# Nanobody binding to a DUF3658 protein

The target is a DUF3658 domain-containing protein from Pseudomonadota: MDEDELPDPDPTPEQMRAFQALSPADIAEMDRRLLSHASTRFRKVAYVVGMSMMEKDDRFKGIFDIFFARRVAELVKAGRLESQGDLRRMRYSEVRLPEK

The starting nanobody, numbered sequentially along its chain: QVQLQESGGGLVQAGGSLRLSCAASGSTSGIFRVGWYRQAPGKLRELVAAIYSLGTTNYADSVKGRFTISRDNAKNTVYLQMNSLKAEDTAVYYCNAQKVSDGDFYDYWGQGTQVTVSS

Co-folded model of the target and the binder:
């Protein structure tokens, strides 16, 4: 059952259009949710993504887990999260909040 | 623990329809995605359709327009409606649930249900 070790799939054009329609405020909210589920201890990227998607509202209806994972990568690039593992594989990578 | 029980498989003529069910039980809090996968002999397991906790759906190109995934939250059951079946849809169909808890990620799999499409 380990066939899921492949990189996360690329988005379809339809999925990409839904993501591209998000406002800057929507992007900020995705990031806020992701950061709220991170801690100073490493957690699986898939955990942080999954928890962010289970918040009970319709705001991100139609926005797939791969886009939340891409936002995690952007947060790492911006220095707001630290990572280990290959961020292209959310099941096999981890993130944490940086130390101050 | 999450247990998944598939049902609804069987033998059907090409052009026919079947509805698969995946009933989830146990510790189902934290499941954010349920998917149907299929595996034909000698082939890799492939994603057929998935439904996320928010209701977003995703389909393999080979089944778009023919298959529909849906959910009944009251019954903790996800369905796959398969219409216009073709011989190439013959496979064992597996239900998969993806769950997050306590900083970790878990996959659960059912035992599978056989779908056979005859000419």

All structures, and all verdicts on whether binding rises, falls or holds, are computed rather than measured.

## CDR1 and its neighbors

Q: Binder F32 rests against target G50 and M54, while S101 grazes target Y47. What does F32W+S101A do?

A: It comes out ahead in the prediction and becomes the working design. W32 also reaches target M53 and D65, and A101 remains marginal. The pose shifts, pairing binder R33 with target D65 and bringing framework L44 against target D4 and L6, while CDR3 loses polar links to target K44. The larger ring plausibly fills the space beside glycine better, though neither replacement is tested alone.

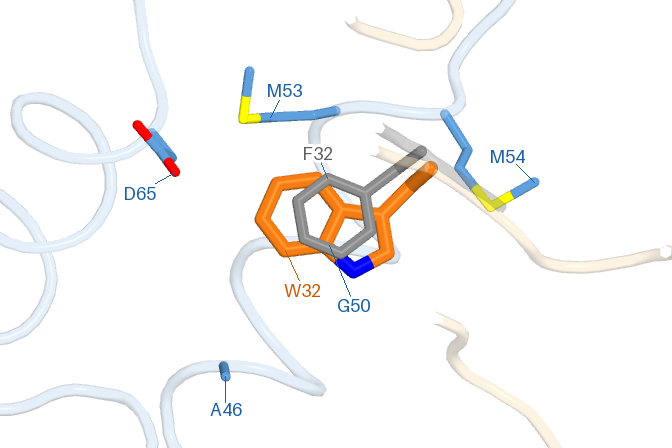
F32W near target G50, M53, M54 and D65, with the old side chain gray, the new one orange and target residues blue. The close-ups each come from a single predicted structure, whose polar contacts are dashed; the text goes by what most predictions agree on, which may be fewer bonds.

Q: W32 covers target G50, M53, M54 and D65; Y52 meets target M53 and F64 and hydrogen-bonds to D65. How does W32T+Y52N fare?

A: It is predicted to bind far more weakly, with no reliable placement. Small polar side chains probably cannot cover this largely nonpolar surface.

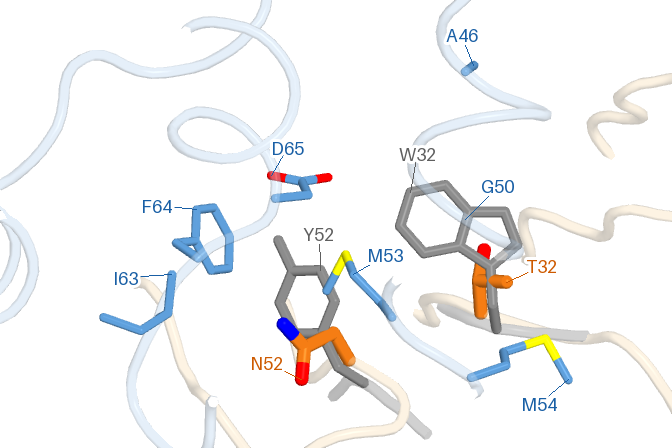
W32T+Y52N near target G50, M53, M54, F64 and D65.

Q: W32 lies on that same patch, and R33 forms a salt bridge with target D65. What about W32S+R33Y?

A: The pair falls far behind in the prediction, and no convincing complex emerges. Losing either the ring or the charge could be responsible.

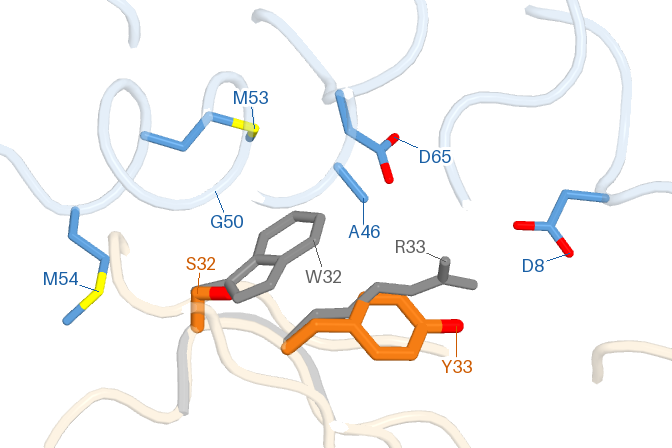
W32S+R33Y laid onto the earlier design's pose, near target G50, M54 and D65.

## CDR3 and CDR2

Q: V100 sits against target Y47, G50 and M51, and D107 pairs with target R91. What follows from V100Y+D107E?

A: Predicted binding is much weaker, and the pose is uncertain. Tyrosine may crowd a spot suited to valine, or the longer acid may misalign the salt bridge.

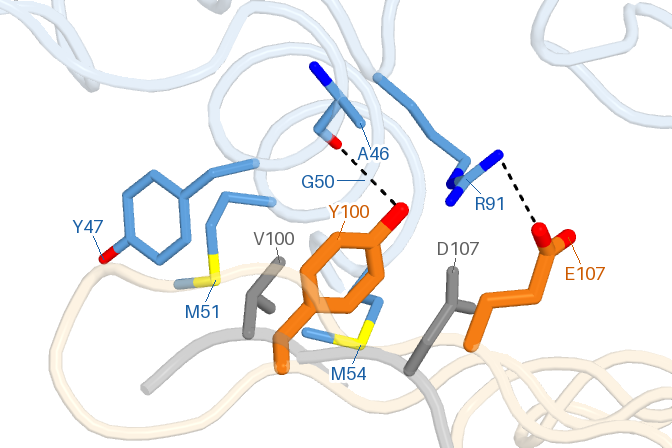
V100Y+D107E near target Y47, G50, M51 and R91.

Q: Y52 contacts target M53, F64 and D65. What happens with Y52W?

A: It comes out behind in the prediction. Tryptophan still touches target F64 and D65 but loses M53 and the hydrogen bond, and binder R33 loses its salt bridge. Tyrosine's hydroxyl may be what suits the acidic D65.

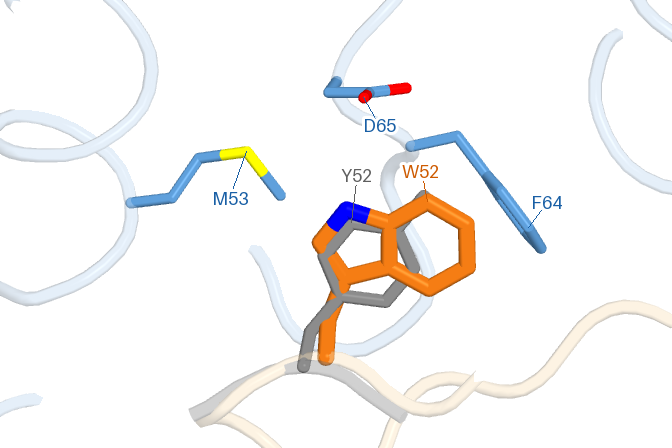
Y52W near target M53, F64 and D65.

Q: G103 only brushes target R43 and Y47. Does G103N change anything?

A: Predicted binding is about the same, so glycine stays. Asparagine hydrogen-bonds to target Y47, but at the interface's edge such a bond may merely replace one to water.

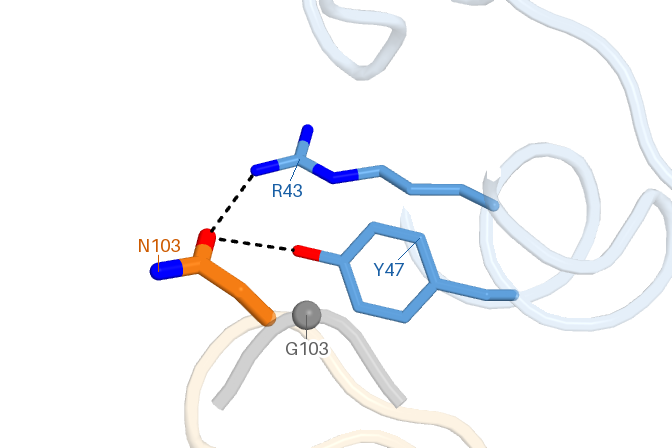
G103N near target R43 and Y47.

## CDR2 beside target F64

Q: T56 leans on target F64. What is the effect of T56L?

A: The variant is predicted to bind more tightly, and L56 joins the working design. Leucine touches target G62 as well as F64, probably burying more of this loop under its longer nonpolar side chain.

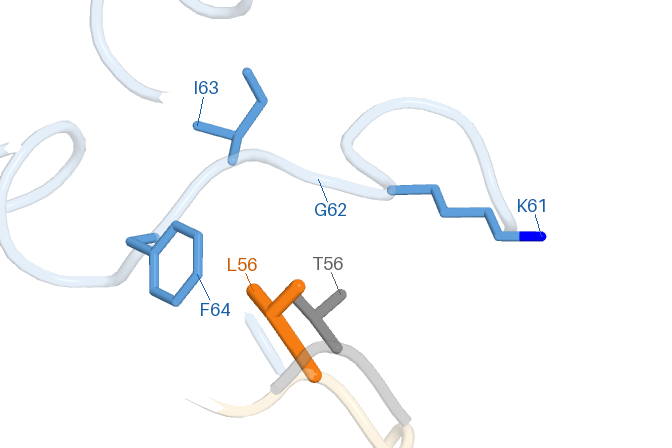
T56L near target G62 and F64.

Q: N58 also touches target F64, and hydrogen-bonds to target Q15. How does N58M compare?

A: It lands far behind in the prediction. Methionine keeps the F64 contact but loses the hydrogen bond. The pose moves, breaking the links from binder R33 and Y37 to target D65 and R91, respectively. The amide seems to help position the nanobody.

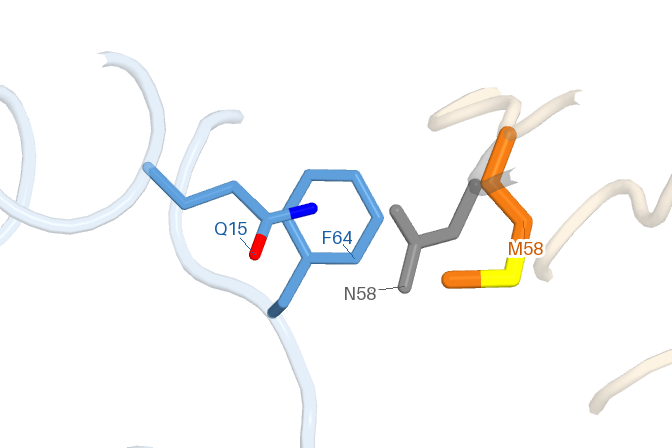
N58M near target Q15 and F64.

Q: Y52 still meets target M53, F64 and D65. With L56 in place, what does Y52W do?

A: Again, it is predicted to bind more weakly. This time tryptophan keeps all those neighbors, yet the hydrogen bond to target D65 and the R33 salt bridge still vanish. That points to polar fit rather than coverage alone.

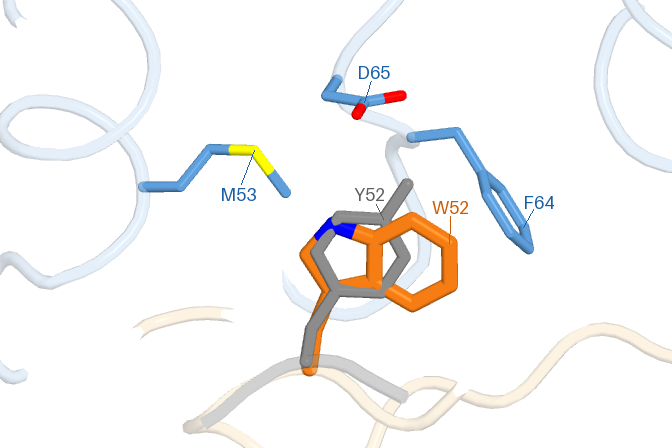
Y52W near target M53, F64 and D65.

## Around target R91 and D65

Q: The G103 backbone now hydrogen-bonds to target R43, and F105 lies against target K44, A46, Y47 and R91. What comes of G103A+F105W?

A: The pair comes out behind in the prediction. W105 gains no new partners, A103 loses the backbone bond, and binder Y37 loses its bond to target R91. Added bulk at either position may displace the loop.

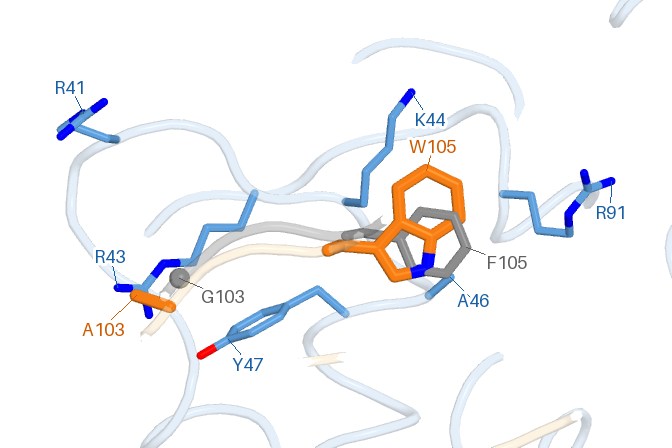
G103A+F105W near target R43, K44, A46, Y47 and R91.

Q: R33 pairs with target D65, and V100 touches target Y47 and M51. How does R33Y+V100Y do?

A: Binding is predicted to be far weaker, without a dependable pose. Each replacement has already appeared in another pair that fell far behind, so both are suspect, but neither is isolated.

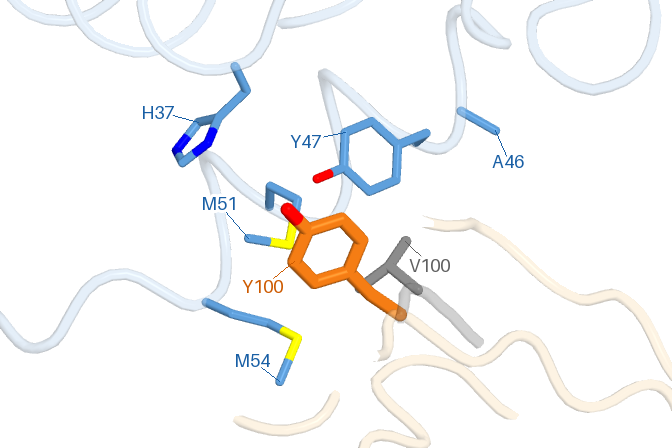
V100Y laid onto the earlier design's pose, near target Y47, M51 and M54.

Q: Y52 bridges target M53, F64 and D65, while Q98 rests against target R91. What about Y52L+Q98D?

A: It trails the working design in the prediction. D98 forms a salt bridge with target R91, which also nears the like-charged binder R33. L52 only skims target M53 and D65, and the lost ring and hydroxyl probably outweigh the new charge pair.

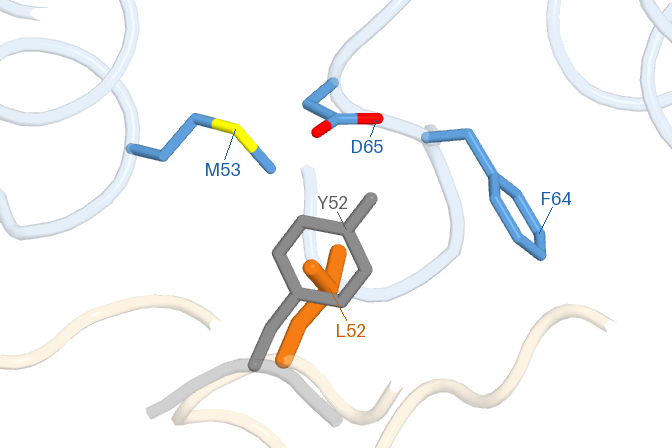
Y52L near target M53, F64 and D65.

Q: L56 covers target G62 and F64. What does L56S do?

A: It is predicted to bind more weakly. Serine retains only the F64 contact. Like the threonine comparison, this suggests that nonpolar reach pays here.

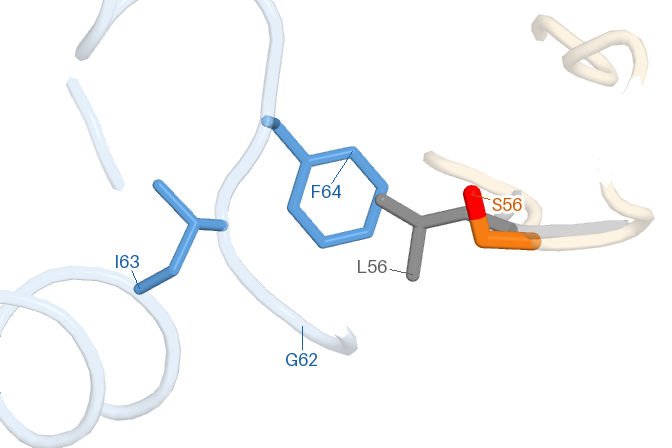
L56S near target G62 and F64.

Q: T57 grazes target F64, and F105 contacts target K44, A46, Y47 and R91. Where does T57V+F105N land?

A: It comes out ahead in the prediction, and both replacements enter the working design. V57 remains peripheral, and N105 keeps the old neighbors except R91. Binder W32 now reaches target A46 and framework R45 hydrogen-bonds to target Y92, although binder R33 sits near the positive R91. A smaller residue at 105 may let the surfaces settle together, but the credit cannot be divided.

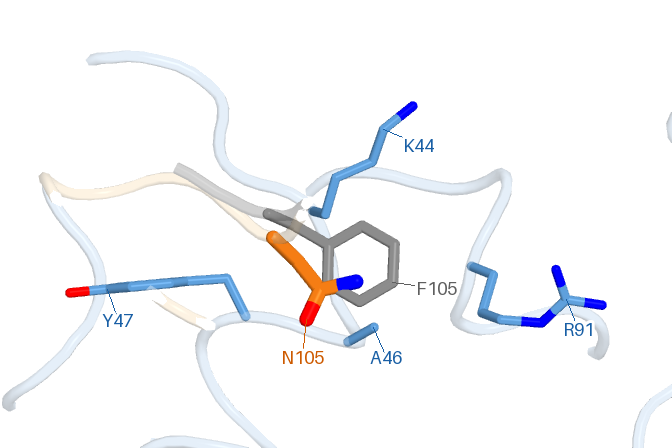
F105N near target K44, A46, Y47 and R91.

Q: Y52 hydrogen-bonds to the negative target D65 and touches M53 and F64. How does Y52R fare?

A: Predicted binding drops sharply, and no trustworthy pose is found. Arginine could complement the acid, but probably cannot replace the ring's fit, and binder R33 already supplies positive charge there.

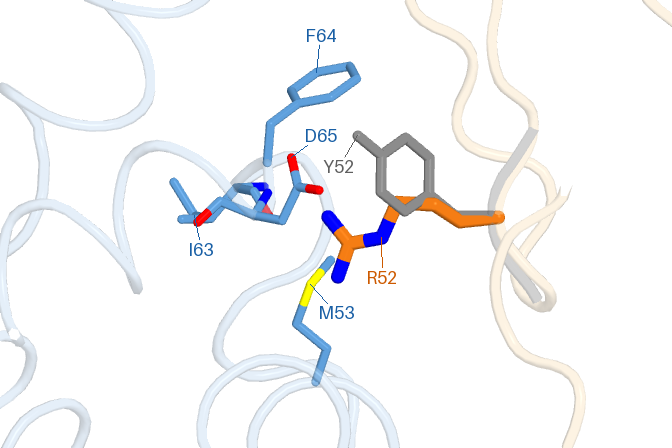
Y52R laid onto the earlier design's pose, near target M53, F64 and D65.

Q: Q98 lies against the positive target R91. What does Q98E bring?

A: The prediction is essentially level, so glutamine stays. E98 forms a salt bridge with R91, and CDR3 regains polar links to target K44. Meanwhile binder R33 loses target D65, Y37 loses target R91, and W32 loses target A46. The gains and losses appear to cancel.

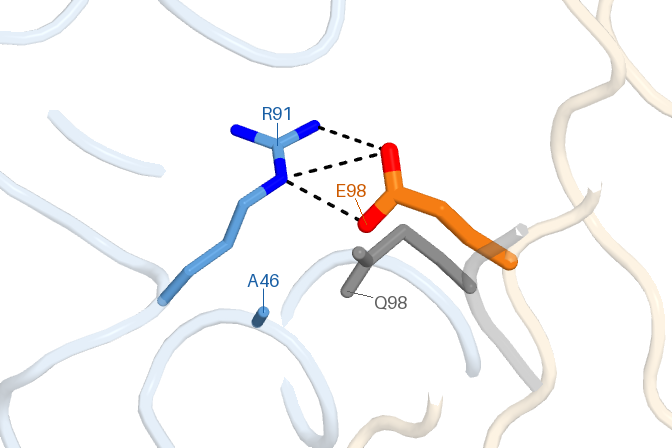
Q98E near target A46 and R91.

## The patch around target M54

Q: W32 spans target A46, G50, M53, M54 and D65, and L56 covers target G62 and F64. What happens with W32F+L56S?

A: It comes out far behind in the prediction. F32 reaches only target G50 and M54, and the R33 salt bridge goes, while S56 hydrogen-bonds to the target G62 backbone. L56S alone cost less in an earlier design, suggesting that the smaller ring adds to the loss.

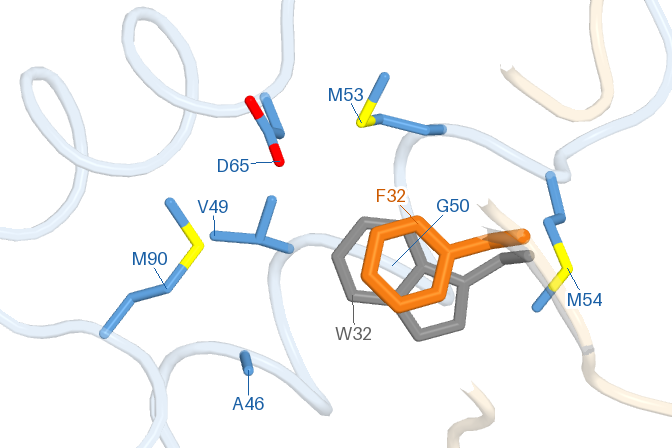
W32F near target A46, G50, M53, M54 and D65.

Q: G30 brushes target M54, next to the broad patch under W32. What is the result of G30E+W32L?

A: The variant is predicted to bind more weakly. E30 finds no steady partner, L32 touches only target G50 and M54, and binder R33 again loses its salt bridge. Reduced coverage at 32 is the likelier cause, though glutamate may contribute.

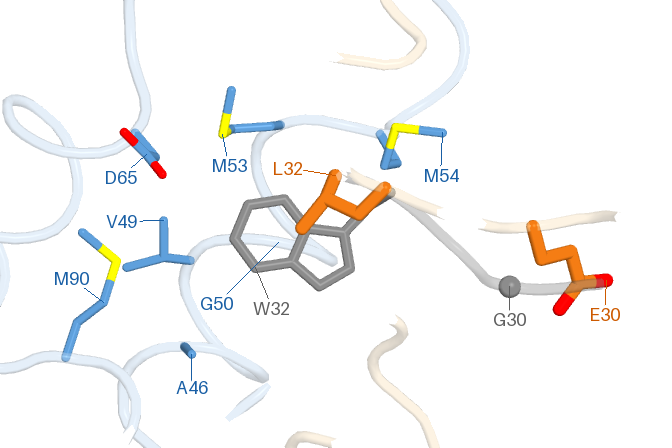
G30E+W32L near target G50, M53, M54 and D65.

## What the predictions favor

The best design carries F32W+S101A+T56L+T57V+F105N. It has a confidently modelled interface and is predicted to bind far more tightly than the start.

Its sequence: QVQLQESGGGLVQAGGSLRLSCAASGSTSGIWRVGWYRQAPGKLRELVAAIYSLGLVNYADSVKGRFTISRDNAKNTVYLQMNSLKAEDTAVYYCNAQKVADGDNYDYWGQGTQVTVSS

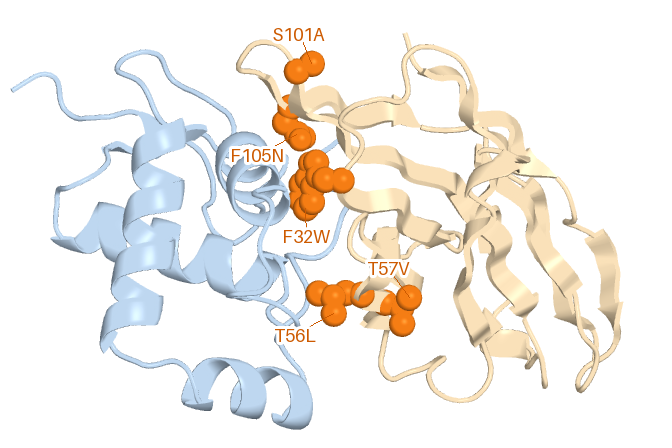
The final complex, with the target pale blue, the binder pale orange and side chains that differ from the start as orange spheres.

The predictions favor a broad aromatic at binder position 32, with tryptophan covering target G50, M53 and M54. At 52 they favor tyrosine, whose ring meets target M53 and F64 while it hydrogen-bonds to D65, the acid that also pairs with binder R33. Beside target F64, they prefer nonpolar leucine at 56 and an amide at 58 that can bond to target Q15.

In CDR3, the favored design keeps compact V100 against target Y47 and M51 and acidic D107 against target R91, and position 105 need not be aromatic. Framework residues 44 to 47 add contact with the target's N-terminal stretch.

The predictions discourage shrinking 32 or 56, replacing Y52 or N58, and, on the evidence of pairs only, tyrosine at 33 or 100. An extra polar contact at 98 or 103 brings no predicted gain by itself.